Engineer: The target is a GIY-YIG nuclease family protein from Alphaproteobacteria, and the binder is a 69-residue minibinder.

Target sequence: MNKDDRKAAITAYKERKPKAAIYAIRCTAADALWVGPTLNPDSVQNRIWFTLRFGNHPNRDLQQAWTAHGADAFAIETLELFEPDADRYLRDNQLKDRAAHWRSKLDARPV

Starting binder: MSEEEAKRKAVEYYMAIMALAKETGDYDYEAERILDEFNEGLQKGEYKKYLEELKKFYEKLKEKRRRRQ

Predicted starting complex, target first:
């Protein structure tokens, strides 16, 4: 990648629109599913995996499954990717309502 | 402060911020953004660099939560 290509890539990254997502964490060995919202879909796996590897994730149920079965039993997937509302209150309700919808549909736990 | 103590405290603040942000009924995207920014640094072992920033943010979040109660 030459200098012009790198500079163009950095500029495009800075100009990309924010995305929101509803994601699912699956542990196949425990037949378990957790669903949550995020405003940082590109980073959410890194944060959650780091927390679980450290051994102190605030969700005790999720942490116990990770400790028992290990990273190889876990996967994350995006259930829905969407543009968040510009208004903070509408956005926060949108995230909450969409995550709750998917949890109900999939009989999943909160993250 | 030793490097091991700095690591322990930085990770403790990181985990405390994550836990406190999840206790609200409101989604706290600023907490998630800050945790994501610091996560790369913590994975590179840059614990002393971020320790004071994590502490300051944790105290800010605690104060914000206290006023809502």

What is the site like?

Analyst: Every structure and outcome here is computed, not measured. The binder's first helix lies against target F50, T51, F54 and P58. Its second helix reaches target F50 and a polar patch formed by T38, N40, S43 and R47.

Engineer: What happens with E32G and D36Q, in the binder's second helix?

Analyst: That candidate ranks far lower than the start. Both original carboxylates form salt bridges with target R47, while E32 hydrogen-bonds to target T38 and D36 to N40. Removing them plausibly hurts, but the candidate cannot be placed reliably, so its contacts are unknown. The start remains the working design.

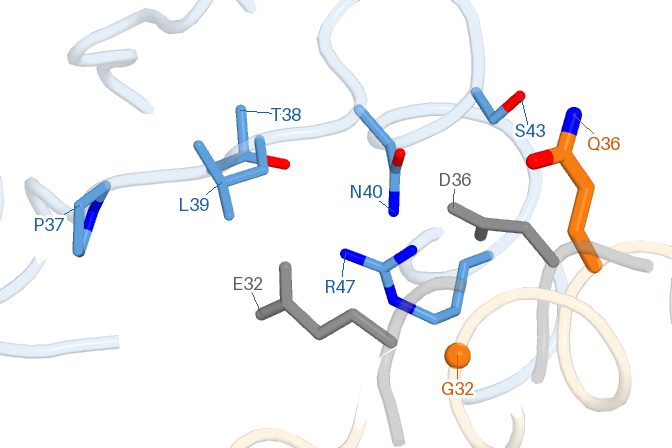
Binder E32G and D36Q laid onto the earlier pose near target P37, T38, L39, N40, S43 and R47, with old side chains gray, new ones orange and target residues blue. Here and below, any dashes link polar atoms that lie close in one sampled model; only those that persist from model to model count as bonds in the text.

Engineer: And M15F, in the first helix?

Analyst: It is predicted to bind better and becomes the working design. Methionine touches target F50, T51 and F54, whereas phenylalanine meets T51, F54 and N56. A broad, rigid ring may fit this partly aromatic surface better.

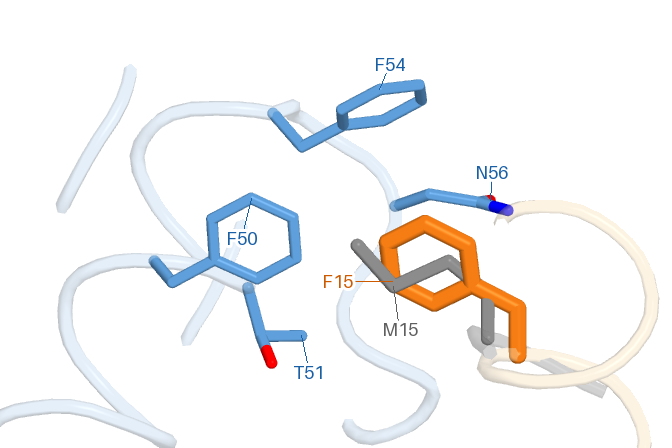
Binder M15F with target F50, T51, F54 and N56.

Engineer: What about adding V11I and K22Y in the same helix?

Analyst: The pair ranks far higher, and both are carried forward. Isoleucine touches target F54, as valine does. Tyrosine keeps lysine's contact with target P58 and its hydrogen bond to the V111 backbone, while also resting against N59 and V111 and hydrogen-bonding to N59. Those additions suggest a role for tyrosine, though this candidate cannot separate the substitutions.

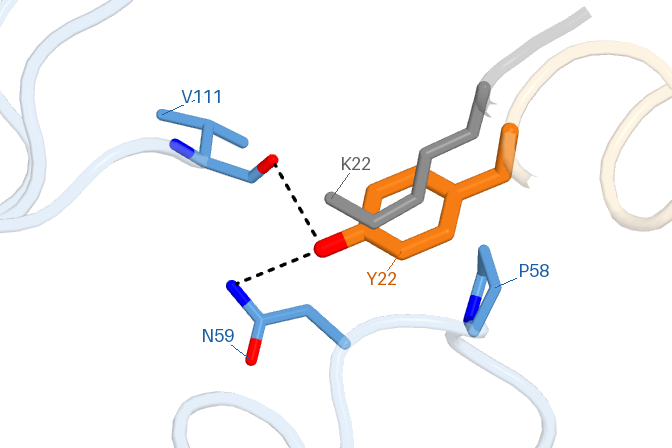
Binder K22Y with target P58, N59 and V111.

Engineer: How do F15M and Y22A fare?

Analyst: They are predicted to bind worse, so the working design stands. Methionine reaches the same target residues as F15, but alanine retains only P58, losing N59 and V111. The contacts point toward position 22 without clearing position 15.

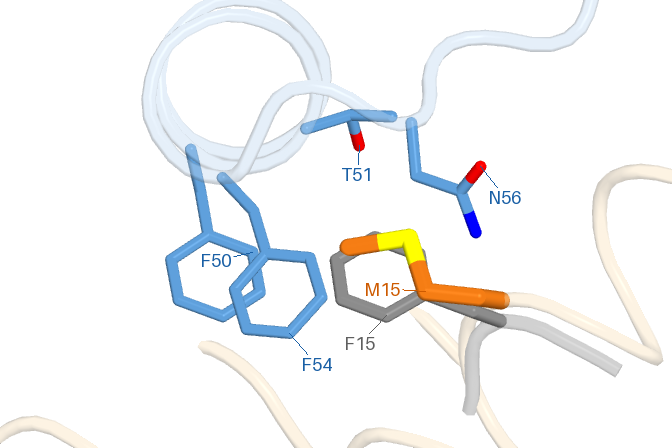
Binder F15M with target F50, T51, F54 and N56.

Engineer: What of M18A in the first helix, with D28S in the loop?

Analyst: This candidate ranks far lower and is set aside. Binder M18 spans target R47, T51 and P58, while alanine only grazes P58. Position 28 has no stable target contact in either form. An emptied space at the interface is a likely cause, although an effect on the loop is possible.

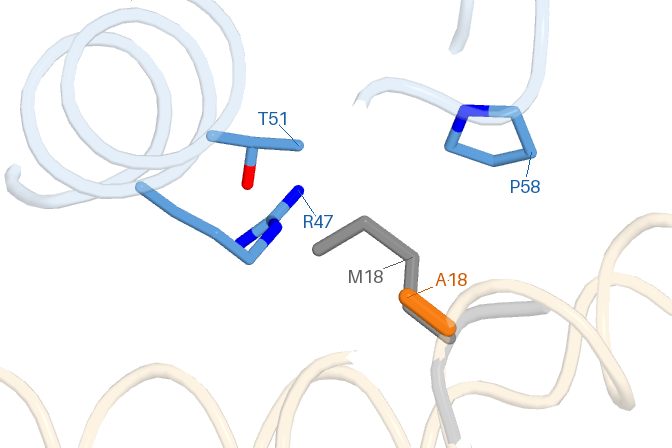
Binder M18A with target R47, T51 and P58.

Engineer: And F15L with M18Q?

Analyst: Together they are predicted to be deleterious, and neither is kept. Leucine holds only target N56, giving up F50, T51 and F54. Glutamine hydrogen-bonds to target T51 but loses R47 and P58. The new polar bond apparently fails to make up for the lost packing.

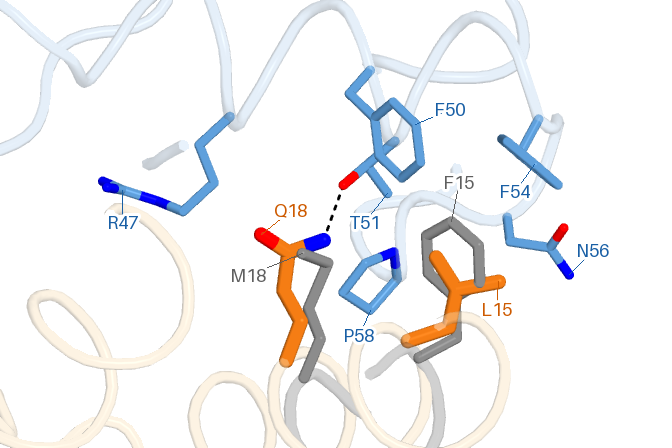
Binder F15L and M18Q with target R47, F50, T51, F54, N56 and P58.

Engineer: What do L35I and L42Y do in the second helix?

Analyst: They are predicted to bind much worse, so both leucines stay. Isoleucine still meets target R47, and tyrosine reaches F54 as well as F50. However, binder F15 loses target F50, and binder M18 loses R47 and T51. The new shapes may disturb how the first helix sits, but neither substitution can be singled out.

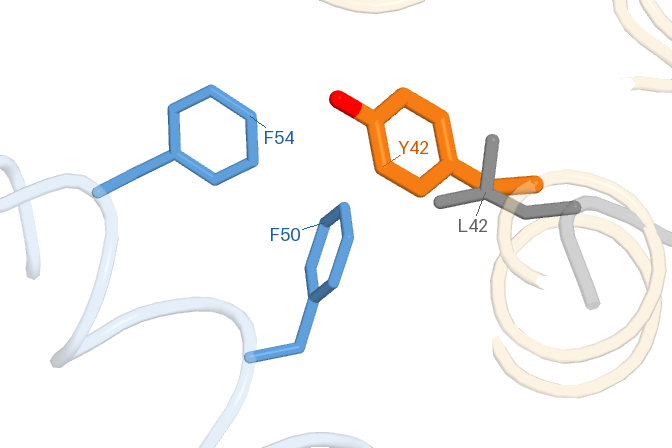
Binder L42Y with target F50 and F54.

Engineer: How about Y22Q alone?

Analyst: It ranks lower, and tyrosine stays. Glutamine touches target P58 but lacks tyrosine's contacts and hydrogen bonds with N59 and V111. This isolates position 22 and suggests that a polar group cannot stand in for the ring's reach and surface.

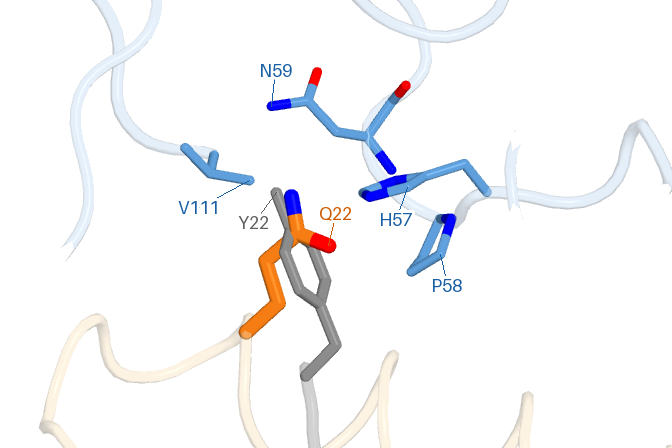
Binder Y22Q with target H57, P58, N59 and V111.

Engineer: And F15V alone?

Analyst: That is predicted to be strongly deleterious and is dropped. Valine keeps target N56 but loses F50, T51 and F54. Hydrophobicity seems insufficient without size, and valine's branching near the backbone also tends to suit helices poorly.

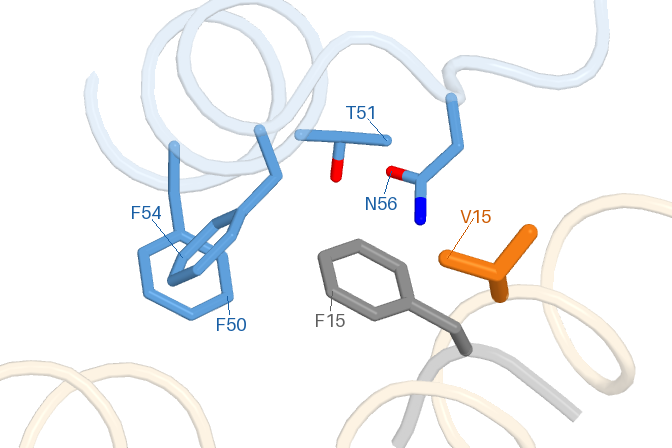
Binder F15V with target F50, T51, F54 and N56.

Engineer: What happens with T24D, in the first helix?

Analyst: The candidate ranks lower and is not adopted. Neither residue contacts the target consistently, so direct contacts don't explain it. Binder Y22 loses its packing against target P58 and N59, and binder F15 loses F50, which suggests an indirect effect.

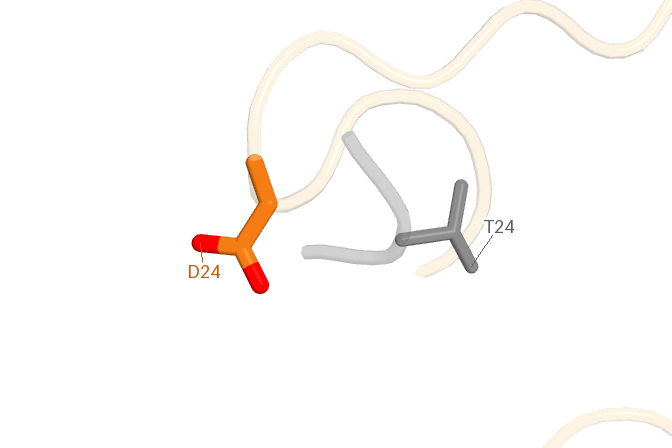
Binder T24D, with the old binder laid onto the new pose and no target residue close enough to draw.

Engineer: What about F15Y with E32Q?

Analyst: Predicted binding is far worse, leaving the working design unchanged. Tyrosine meets the same target residues as phenylalanine. Glutamine only brushes the polar patch, losing E32's salt bridge to target R47 and its hydrogen bonds to T38 and the backbone of L39 and N40. The missing carboxylate is the likelier cause, though the added hydroxyl is not tested alone.

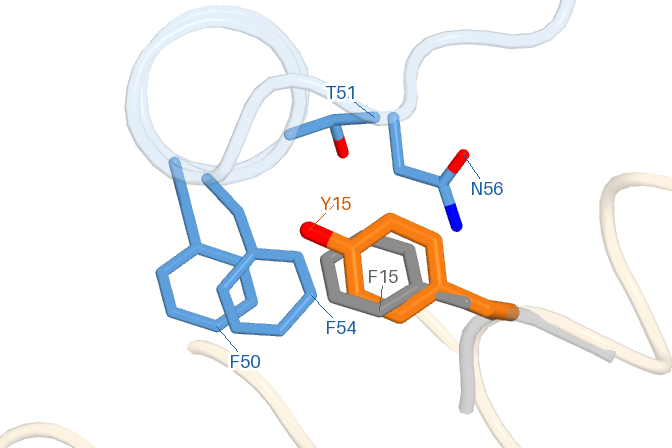
Binder F15Y with target F50, T51, F54 and N56.

Engineer: And D36K?

Analyst: It is predicted to bind worse, so aspartate remains. Lysine still touches target N40 but loses the hydrogen bond there, the S43 contact and the R47 salt bridge. A negative charge probably suits the neighboring arginine better.

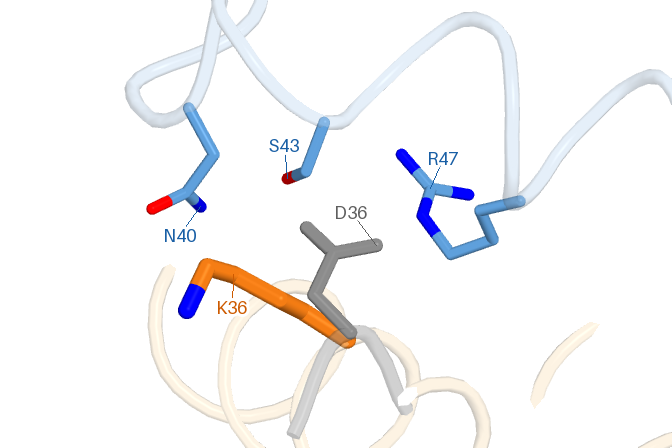
Binder D36K with target N40, S43 and R47.

Engineer: How does Y22K fare alongside Q43E in the second helix?

Analyst: This pair ranks lower and is discarded. Lysine preserves the target P58 contact and the hydrogen bond to the V111 backbone, but loses N59. Binder Q43 only skims target N46, and glutamate finds no lasting partner. The result fits a preference for tyrosine, though the new charge at 43 may contribute.

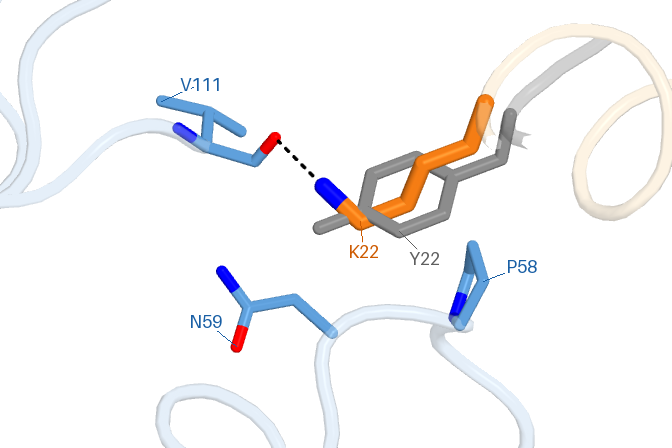
Binder Y22K with target P58, N59 and V111.

Engineer: And Y22K with M18L?

Analyst: They are predicted to be deleterious and are not carried forward. Here lysine touches only target P58. Leucine keeps target T51 and P58 but misses R47, perhaps because it lacks methionine's length and flexibility. Either loss could matter.

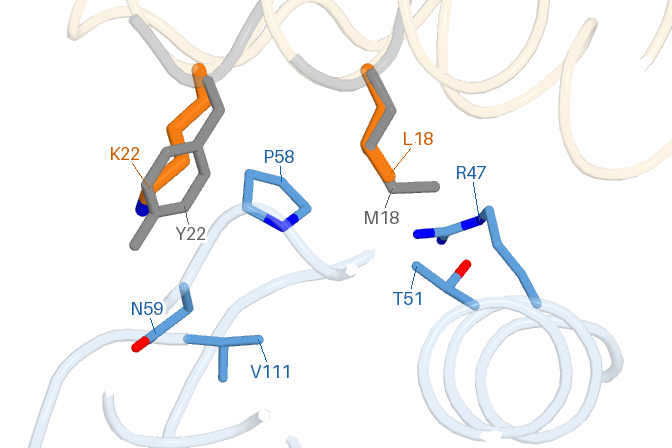
Binder Y22K and M18L with target R47, T51, P58, N59 and V111.

Engineer: What if Y22K comes with F15L?

Analyst: That candidate ranks far lower, so both rings stay. Leucine meets target F54 and N56 but loses F50 and T51. Lysine touches target N59 and bonds to the V111 backbone, but loses P58 and the N59 hydrogen bond. Thinner packing at both places may add up.

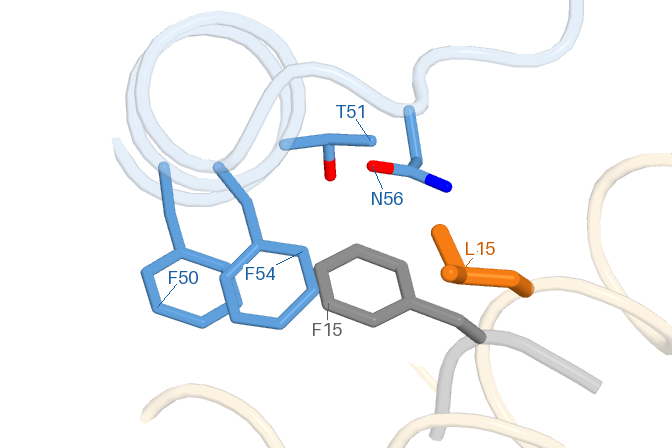
Binder F15L with target F50, T51, F54 and N56.

Engineer: What does D36Q do by itself?

Analyst: It is predicted to bind far worse and is rejected. Glutamine hydrogen-bonds to target S43 and R47, but the salt bridge and the N40 bond disappear. Binder Y14 and F15 also lose target F50. Both replacements at 36 suggest the carboxylate matters, though charge alone doesn't explain why glutamine costs more than lysine.

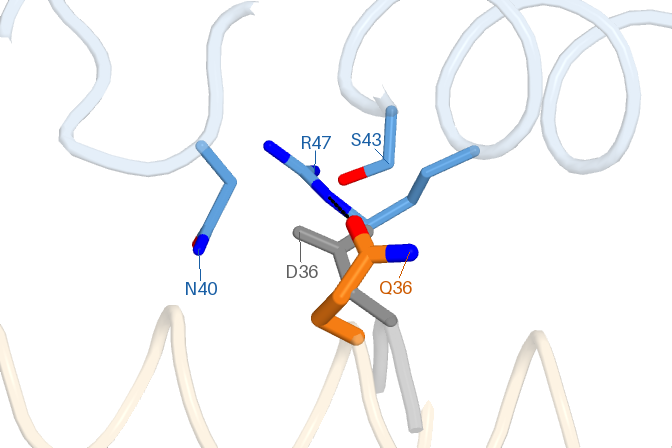
Binder D36Q with target N40, S43 and R47.

Engineer: How about T24L in the first helix with N39L in the second?

Analyst: The combination is predicted to be beneficial and becomes the working design. Binder N39 makes only glancing contact with target N46, R47 and F50, whereas leucine settles against R47 and F50. It plausibly suits the aromatic ring and the nonpolar stretch of the arginine. Elsewhere, binder Y14 gains a hydrogen bond to target T51, and binder Y27 gains one to the backbone of target L39, while binder Y29 loses target D92 and L95. Position 24 still has no stable contact, but it could act indirectly, so the credit belongs to the pair.

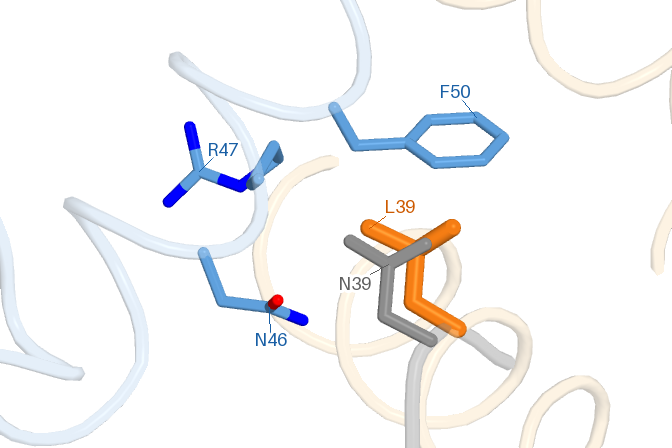
Binder N39L with target N46, R47 and F50.

Engineer: Which design is best overall?

Analyst: This one, carrying V11I, M15F, K22Y, T24L and N39L. It ranks far higher than the start, and its interface is predicted with confidence.

Final binder: MSEEEAKRKAIEYYFAIMALAYELGDYDYEAERILDEFLEGLQKGEYKKYLEELKKFYEKLKEKRRRRQ

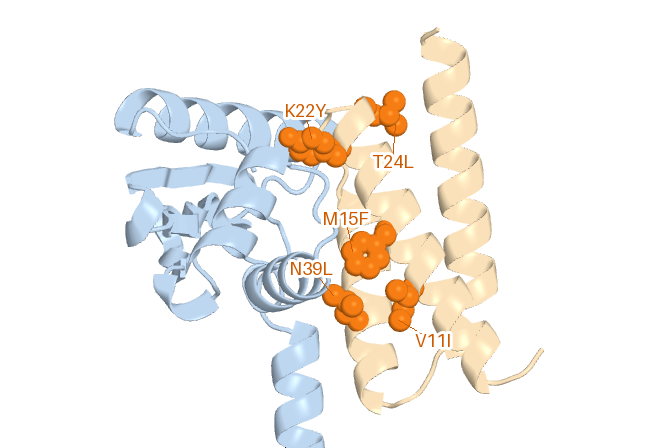
The final complex, with the target pale blue, the binder pale orange and side chains that differ from the start as orange spheres.

Engineer: So what does this target want from a binder?

Analyst: The predictions favor broad nonpolar packing beside acidic side chains that engage target R47. On the binder's first helix, that means phenylalanine at 15 against target F50, T51, F54 and N56, methionine at 18 spanning R47, T51 and P58, and tyrosine at 22 against P58 and N59. That tyrosine's hydrogen bonds are absent from the final model, so its packing may be the more durable contribution.

On the second helix, they favor glutamate at 32 and aspartate at 36, both paired with target R47, and leucines at 35, 39 and 42 covering target R47 and F50. Binder I11, Y14, Y27 and Y29 complete the interface, though their individual worth is untested.

The predictions argue against small aliphatic residues at 15, losing the ring at 22, aspartate at 24, and neutralizing or reversing the charge at 36. With less certainty, because the substitutions come paired, they also discourage replacing methionine at 18, removing the acid at 32, and combining isoleucine at 35 with tyrosine at 42.